The target is an Hpt domain-containing protein from Aeromonas.

Target sequence: GISWLTLFGDEEVARSMAREYLEANRQDGEDMMLALARQDTQALVETAHRIKGAARMVGQQALATEAAQLEAAARLKQLDRLDELGQTVQALMDAIRGEMELWLDE

Starting nanobody, numbered sequentially along the chain: QVQLQESGGGLVQAGGSLRLSCAASGNLSSLNVYGWYRQAPGKEREFVAGIASSGRTSYADSVKGRFTISRDNAKNTVYLQMNSLKPEDTAVYYCAVTDYSGVNGRLIKTYWGQGTQVTVSS

Predicted structure:
Amino acid sequence: GISWLTLFGDEEVARSMAREYLEANRQDGEDMMLALARQDTQALVETAHRIKGAARMVGQQALATEAAQLEAAARLKQLDRLDELGQTVQALMDAIRGEMELWLDE
Amino acid sequence: QVQLQESGGGLVQAGGSLRLSCAASGNLSSLNVYGWYRQAPGKEREFVAGIASSGRTSYADSVKGRFTISRDNAKNTVYLQMNSLKPEDTAVYYCAVTDYSGVNGRLIKTYWGQGTQVTVSS
């Protein structure tokens, strides 16, 4: 994965955007996990919405799709689906974070 | 396998303080949340406070401003400082950790301690 370099065109801009995304990714992931622990569906709506937006900005369509599903399930208060959807979102966030960290260390 | 052991409970007069500790042993991924929950007789277990690996926290409205959760990642230990205790805080307090690792999706697992009694007398 180097799709984010192509998106931004300039290497220094892409690296700056990757660093900003990594910080947002860590913060939003923790917010999601705390909201899941509390079963706070409104917090999950807000957090999933941010995850979706950030994913679109860096061209990560699979994450954006899964975050949209989590957002929708939280709005509908489908409590039995939230842990599994949250885990899927977090797994994708982890994979993207790992890939970006390796790229930044080049 | 993860095991949790709470300590620090006891009897305290209203307005007093207690500090609960929960030591975790076993293997957890870096992607986890510790929580404190409580259950009074005849009531359902309720969330009290949670803390992520970075130190980011969440609190039930009933305890905000009175209770503080913290963690020591090097010791795999989470703490609950309880100040300004009220009789309605009387409950068995449980430590829990949920491992949200994406490495194996069907292994989302919450581990629970055995609980520690907190009794607040008027």

All structures and binding effects here are computed predictions that experiments would have to confirm.

## Variant 1: position 30

The swap S30->R in the binder's CDR1 leaves the design about level with the start by the score. Arginine adds length and positive charge, but neither sequence docks convincingly, so there are no reliable contacts to compare. S30 stays.

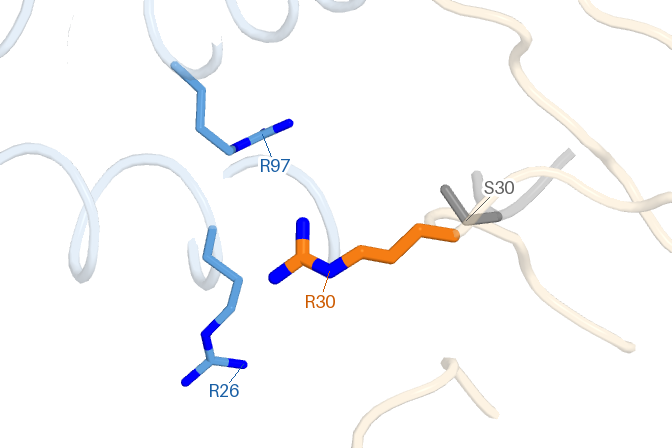
S30->R near target R26 and R97, with the old side chain in gray, the new one in orange and target residues in blue. Each close-up shows one of several predicted models, with close polar atoms joined by dashes; the description keeps to bonds found in a majority of the models.

## Variant 2: position 50

With G50->V in CDR2, the variant is inferior to the start by the score. Valine puts a branched side chain where there was none. The binder's placement remains uncertain, so contacts cannot explain the loss, and glycine is kept.

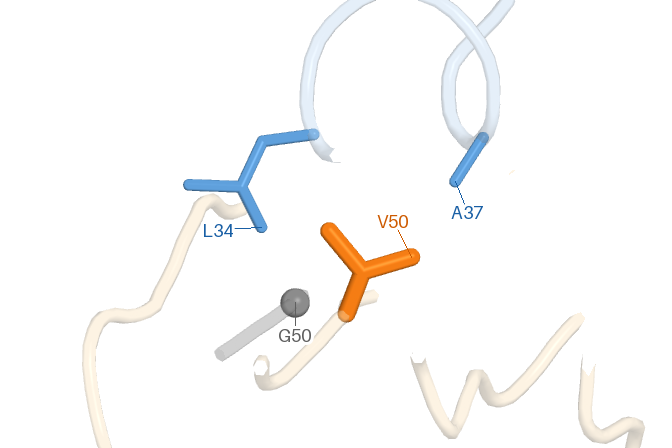
G50->V, with target L34 and A37.

## Variant 3: positions 50 and 57

Pairing G50->F with T57->M, both in CDR2, gives a variant inferior to the start. Both swaps add hydrophobic bulk without establishing a dependable binding mode. Their effects cannot be separated, and neither is retained.

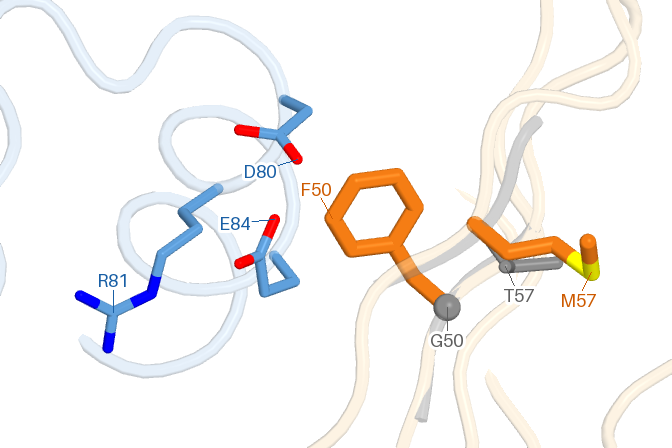
G50->F and T57->M, with target D80, R81 and E84 and the old binder superimposed on the new pose.

## Variant 4: position 100

Y100->E in CDR3 is inferior to the start by the score. It exchanges an aromatic ring for a negative charge, but with the docking still unresolved, no particular contact accounts for the result. The starting sequence remains the best design so far.

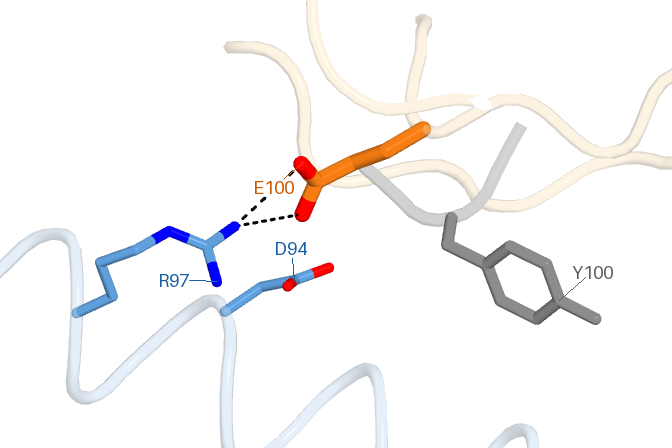
Y100->E, with target D94 and R97 and the old binder superimposed on the new pose.

## Variant 5: position 31

The CDR1 swap L31->N is superior by the score and becomes the best design so far. The binder now takes up a well-defined position, in which its N31 forms a hydrogen bond to target D94. An asparagine amide can donate such a bond to a carboxylate, whereas leucine's side chain cannot, and this may help fix the orientation. In this arrangement, binder Y100 rests against target M33, L36 and Q90, and binder A52 against target E30 and L34.

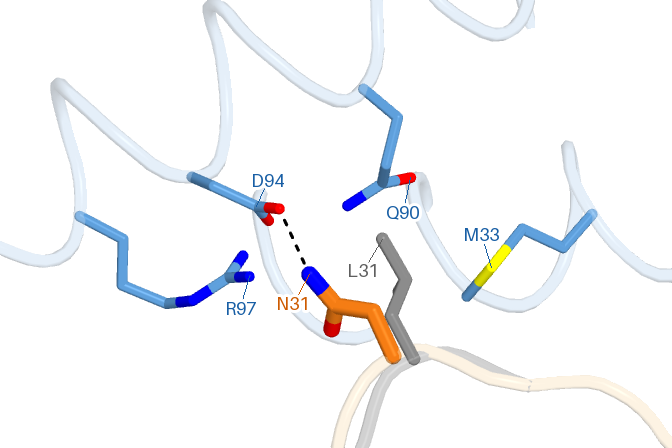
L31->N, with target M33, Q90, D94 and R97.

## Variant 6: positions 31 and 100

Together, N31->D and Y100->E are far inferior to the best design so far. The model can no longer place the binder reliably. Aspartate at binder position 31 would set one negative charge against another at target D94, while glutamate at 100 would bring a charge to the nonpolar side chains of target M33 and L36. Either could be damaging, and both are dropped.

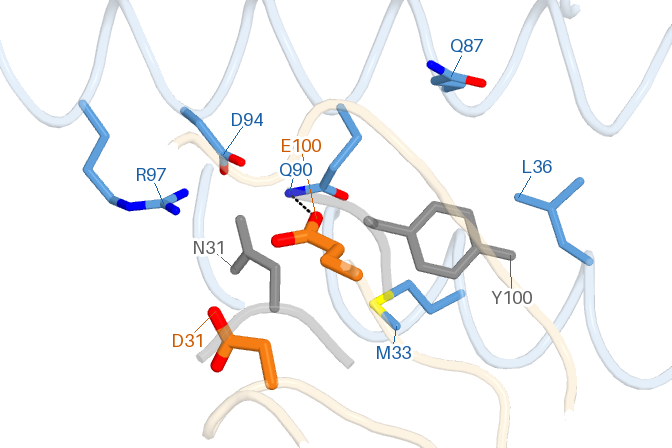
Y100->E and N31->D, with target M33, L36, Q87, Q90, D94 and R97.

## Variant 7: positions 31 and 105

By the score, N31->W combined with G105->A in CDR3 is inferior, and the pair is discarded. The tryptophan lies against target R26 and R97 instead of bonding to D94. Binder G105 only grazed target Q87, and alanine makes no consistent contact.

Elsewhere, binder D61 gains a salt bridge to target R38, while binder A52 loses target L34. The new contacts apparently do not make up for the old ones, though neither swap can be blamed alone.

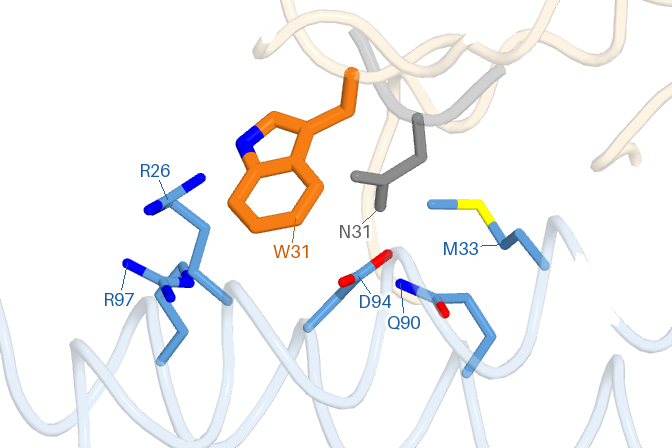
N31->W, with target R26, M33, Q90, D94 and R97.

## Variant 8: position 31

N31->Q proves inferior to the best design so far. Glutamine carries the same amide on a chain one carbon longer, and it hydrogen-bonds to target R97 in place of D94. This suggests that reach and partner matter as well as the polar group itself. N31 stays.

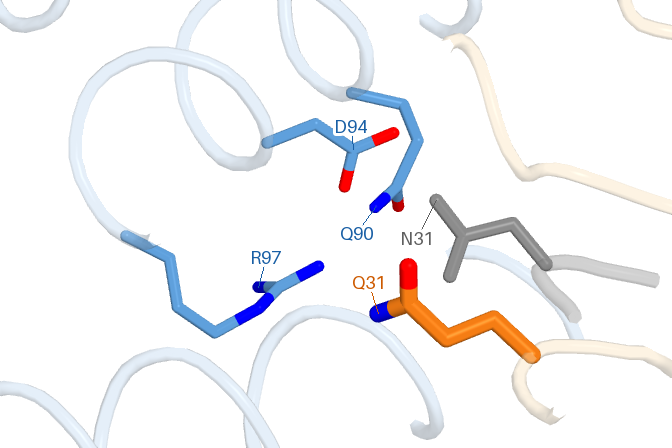
N31->Q, with target Q90, D94 and R97.

## Variant 9: position 52

The variant carrying A52->F in CDR2 is inferior by a wide margin. Alanine's methyl group sits against target E30 and L34, whereas the phenylalanine variant has no trustworthy docked position. There is probably too little room for a ring against this helix, and alanine is kept.

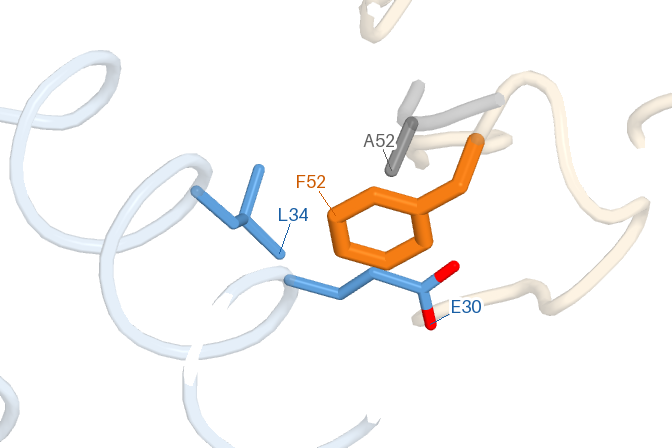
A52->F, with target E30 and L34.

## Variant 10: positions 33 and 100

V33->L in CDR1 and Y100->P together yield an inferior variant, which is set aside. The longer leucine keeps valine's contact with target M33 and adds L34. Proline still touches target M33 and Q90 but misses L36, which the tyrosine reached.

The binder also gains the salt bridge from D61 to target R38, but loses its N31 bond to target D94, its A52 contact with target L34 and its R56 contact with target E30. Such scattered changes suggest that the binder has shifted, so a local gain can be a poor guide to the whole interface.

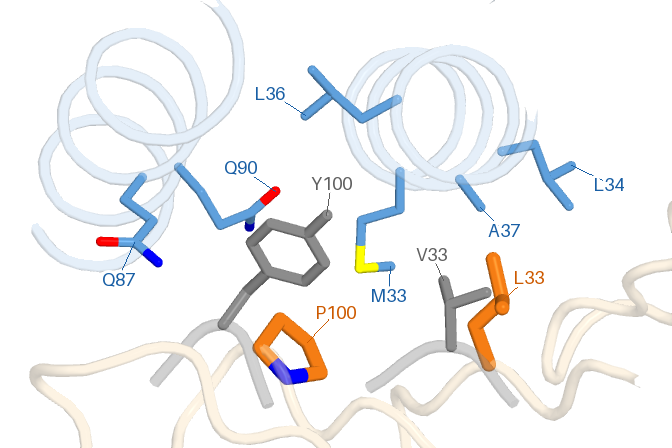
Y100->P and V33->L, with target M33, L34, L36, A37, Q87 and Q90.

## Variant 11: positions 100 and 102

When Y100->P is paired with G102->A, also in CDR3, the result is far inferior by the score. Binder G102 lay at the fringe of target A91 and D94, and the variant no longer docks convincingly. The swaps remove the aromatic ring and restrict the loop's backbone at two places, any of which might disturb the fit. Neither is carried forward.

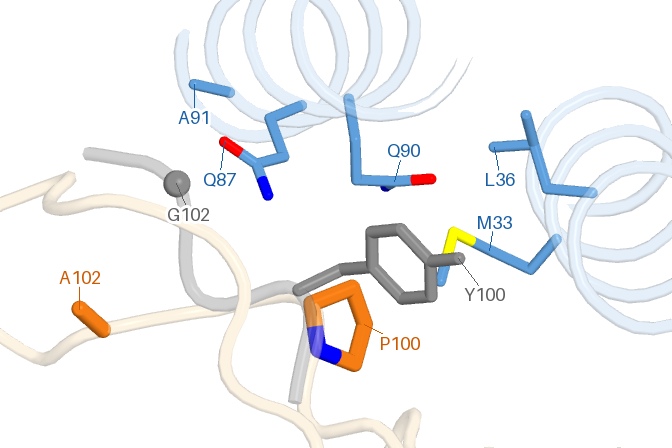
Y100->P and G102->A, with target M33, L36, Q87, Q90 and A91.

## Variant 12: position 50

G50->W is far inferior to the best design so far. Glycine makes only a glancing contact with target L34, but tryptophan in its place leaves the binder without a defined pose. Valine and phenylalanine also appeared here in inferior variants, which suggests that this position tolerates added bulk poorly. G50 stays.

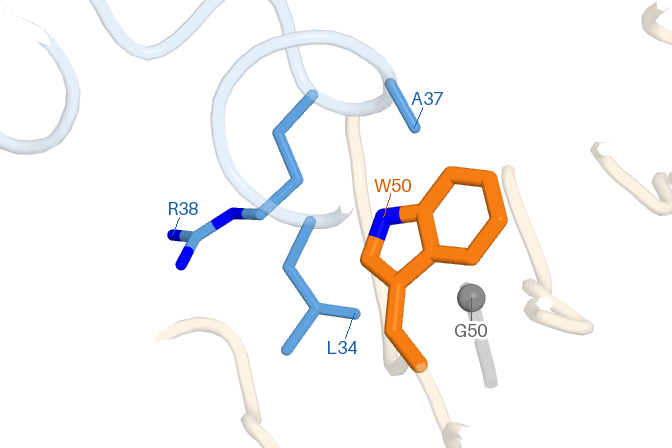
G50->W, with target L34, A37 and R38.

## Variant 13: positions 100 and 106

The two CDR3 swaps Y100->F and R106->P give a superior variant, now the best design so far. Phenylalanine lacks tyrosine's hydroxyl and gives up target Q90, but keeps M33 and L36, nonpolar partners well suited to its ring. Binder R106 only brushed target Q87, and proline has no persistent contact at this stage.

Binder N31 now also meets target M33, and binder V33 reaches target L34, although binder F47 loses target A37. The gain could come from closer hydrophobic packing, a stiffer loop or both, since neither swap is tested alone.

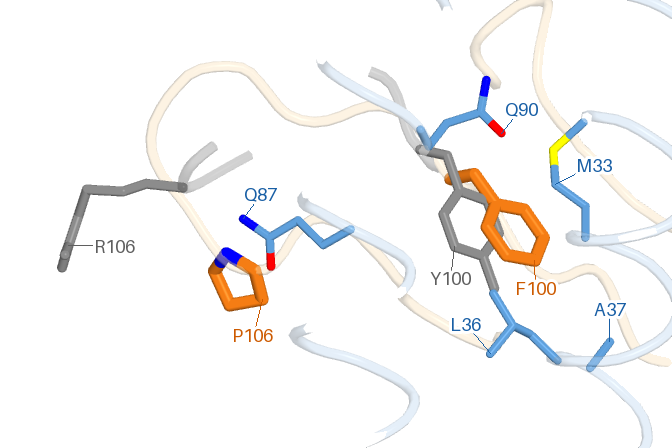
Y100->F and R106->P, with target M33, L36, A37, Q87 and Q90.

## Variant 14: positions 59 and 100

Y59->L in CDR2, made along with F100->T, is far inferior by the score, and both swaps are rejected. Position 59 keeps its hydrogen bond to target R38, which uses the binder's backbone. Threonine touches target M33 and Q90 but does not reach L36.

Binder F47, T98 and I108 pick up target A37, M33 and Q90, respectively. However, binder N31 loses both target M33 and D94, and binder A52 loses target L34. Removing the ring at 100 plausibly unsettles the interface, though the swap at 59 may contribute.

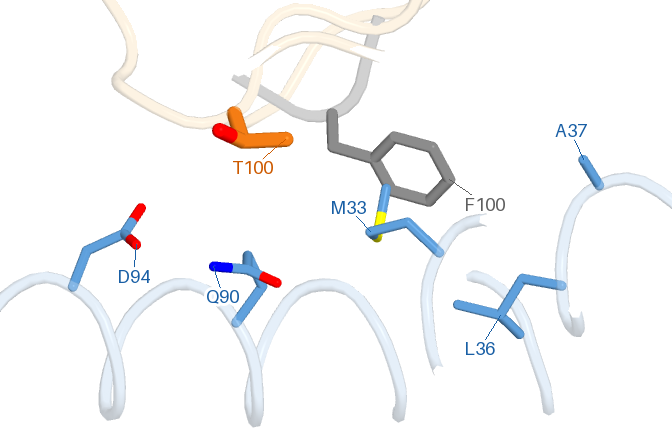
F100->T, with target M33, L36, A37, Q90 and D94.

## Variant 15: position 31

With N31->F, the design is inferior by the score. The ring lies against target M33, Q90 and D94, but cannot form asparagine's hydrogen bond to D94. As with the other replacements here, losing that bond is a likely cost, and the added packing does not appear to repay it. N31 is retained.

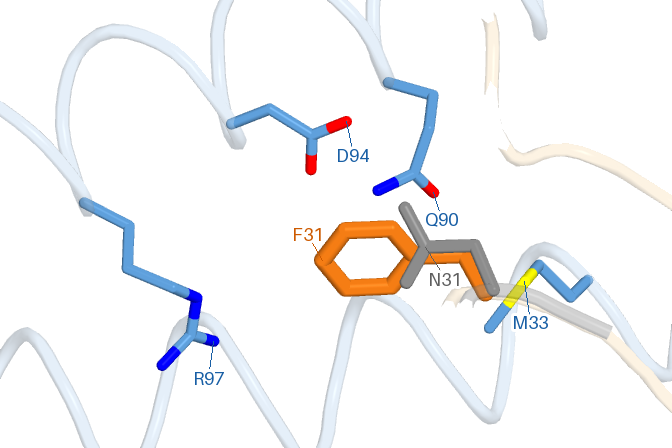
N31->F, with target M33, Q90, D94 and R97.

## Variant 16: position 108

I108->P in CDR3 is superior by the score and is adopted as the best design so far. Proline touches target D83, just as isoleucine did. The difference appears next door, where binder L107 now settles against target D83 and E84. Proline restricts the backbone and may hold the loop in a shape that presents this neighbor to the target.

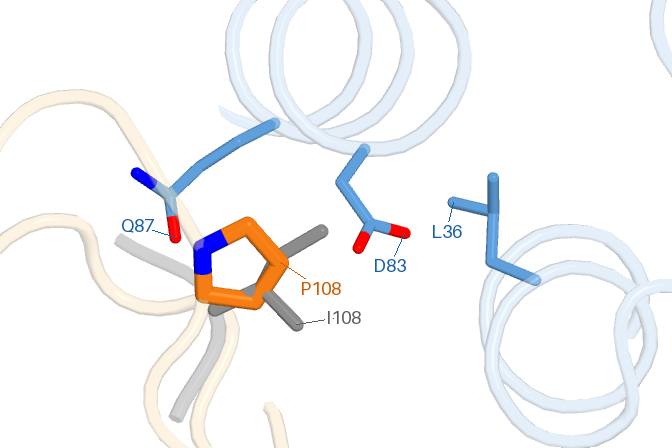
I108->P, with target L36, D83 and Q87.

## Variant 17: position 52

The swap A52->V is inferior to the best design so far, so alanine stays. Valine keeps target E30 and L34 and adds M33. Binder F47 regains target A37, and binder R56 trades its packing on target Q27 for a hydrogen bond to that residue's backbone, while adding a salt bridge to target E30.

Against these gains, binder V33 loses target L34 and binder S54 loses its backbone hydrogen bond to target E30. Taken with the phenylalanine result, this suggests that extra bulk at 52 displaces neighbors from a close fit.

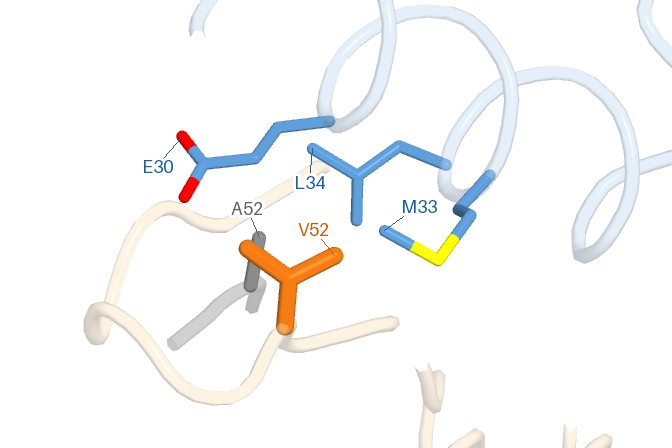
A52->V, with target E30, M33 and L34.

## What the target favors

The best design overall is variant 16, which carries L31->N, Y100->F, R106->P and I108->P. It is far superior to the start by the score, and its interface is predicted with confidence.

Final sequence: QVQLQESGGGLVQAGGSLRLSCAASGNLSSNNVYGWYRQAPGKEREFVAGIASSGRTSYADSVKGRFTISRDNAKNTVYLQMNSLKPEDTAVYYCAVTDFSGVNGPLPKTYWGQGTQVTVSS

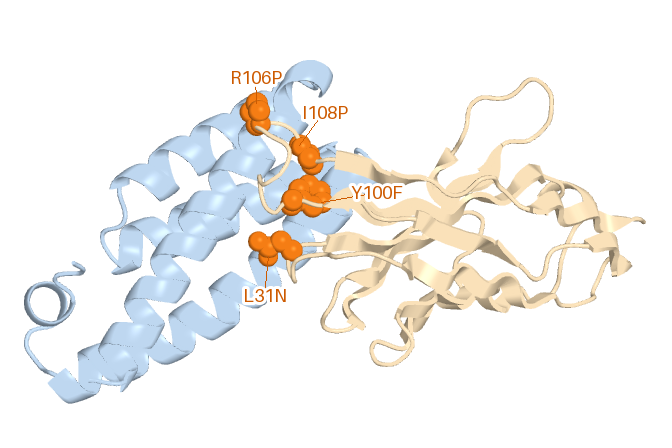
The whole final complex, with the target in pale blue, the binder in pale orange and side chains that differ from the start as orange spheres.

The predictions favor a binder that covers the nonpolar patch of target M33, L34 and L36 and makes well-placed polar contacts around it. An aromatic ring at binder position 100 suits M33 and L36, while binder V33 covers target M33 and L34. At binder position 31, the preferred side chain is asparagine, a short neutral amide that bonds to target D94 and packs against target M33 and Q90.

In CDR2, small residues are favored at 50 and 52, close to target L34. Binder S53 and S54 hydrogen-bond to target E30, and binder R56 forms a salt bridge with target D31. Target R38 takes hydrogen bonds from binder S58 and the Y59 backbone and packs against framework F47, while framework Y37 bonds to the backbone of target A37. These polar and framework contacts come from the final model, and their individual importance is untested.

In CDR3, the predictions favor proline at 108, with binder L107 lying against target D83 and E84. Proline at 106 is compatible with this fit, and in the final model the backbone at 105 and 106 hydrogen-bonds to target Q87.

The predictions argue against added bulk at binder positions 50 and 52, against longer, hydrophobic or acidic replacements for N31, and against acidic or small residues at 100, although several of these were tried only in pairs. Extra contacts tend to be a poor trade when they cost the bond to target D94 or the close fit around target L34.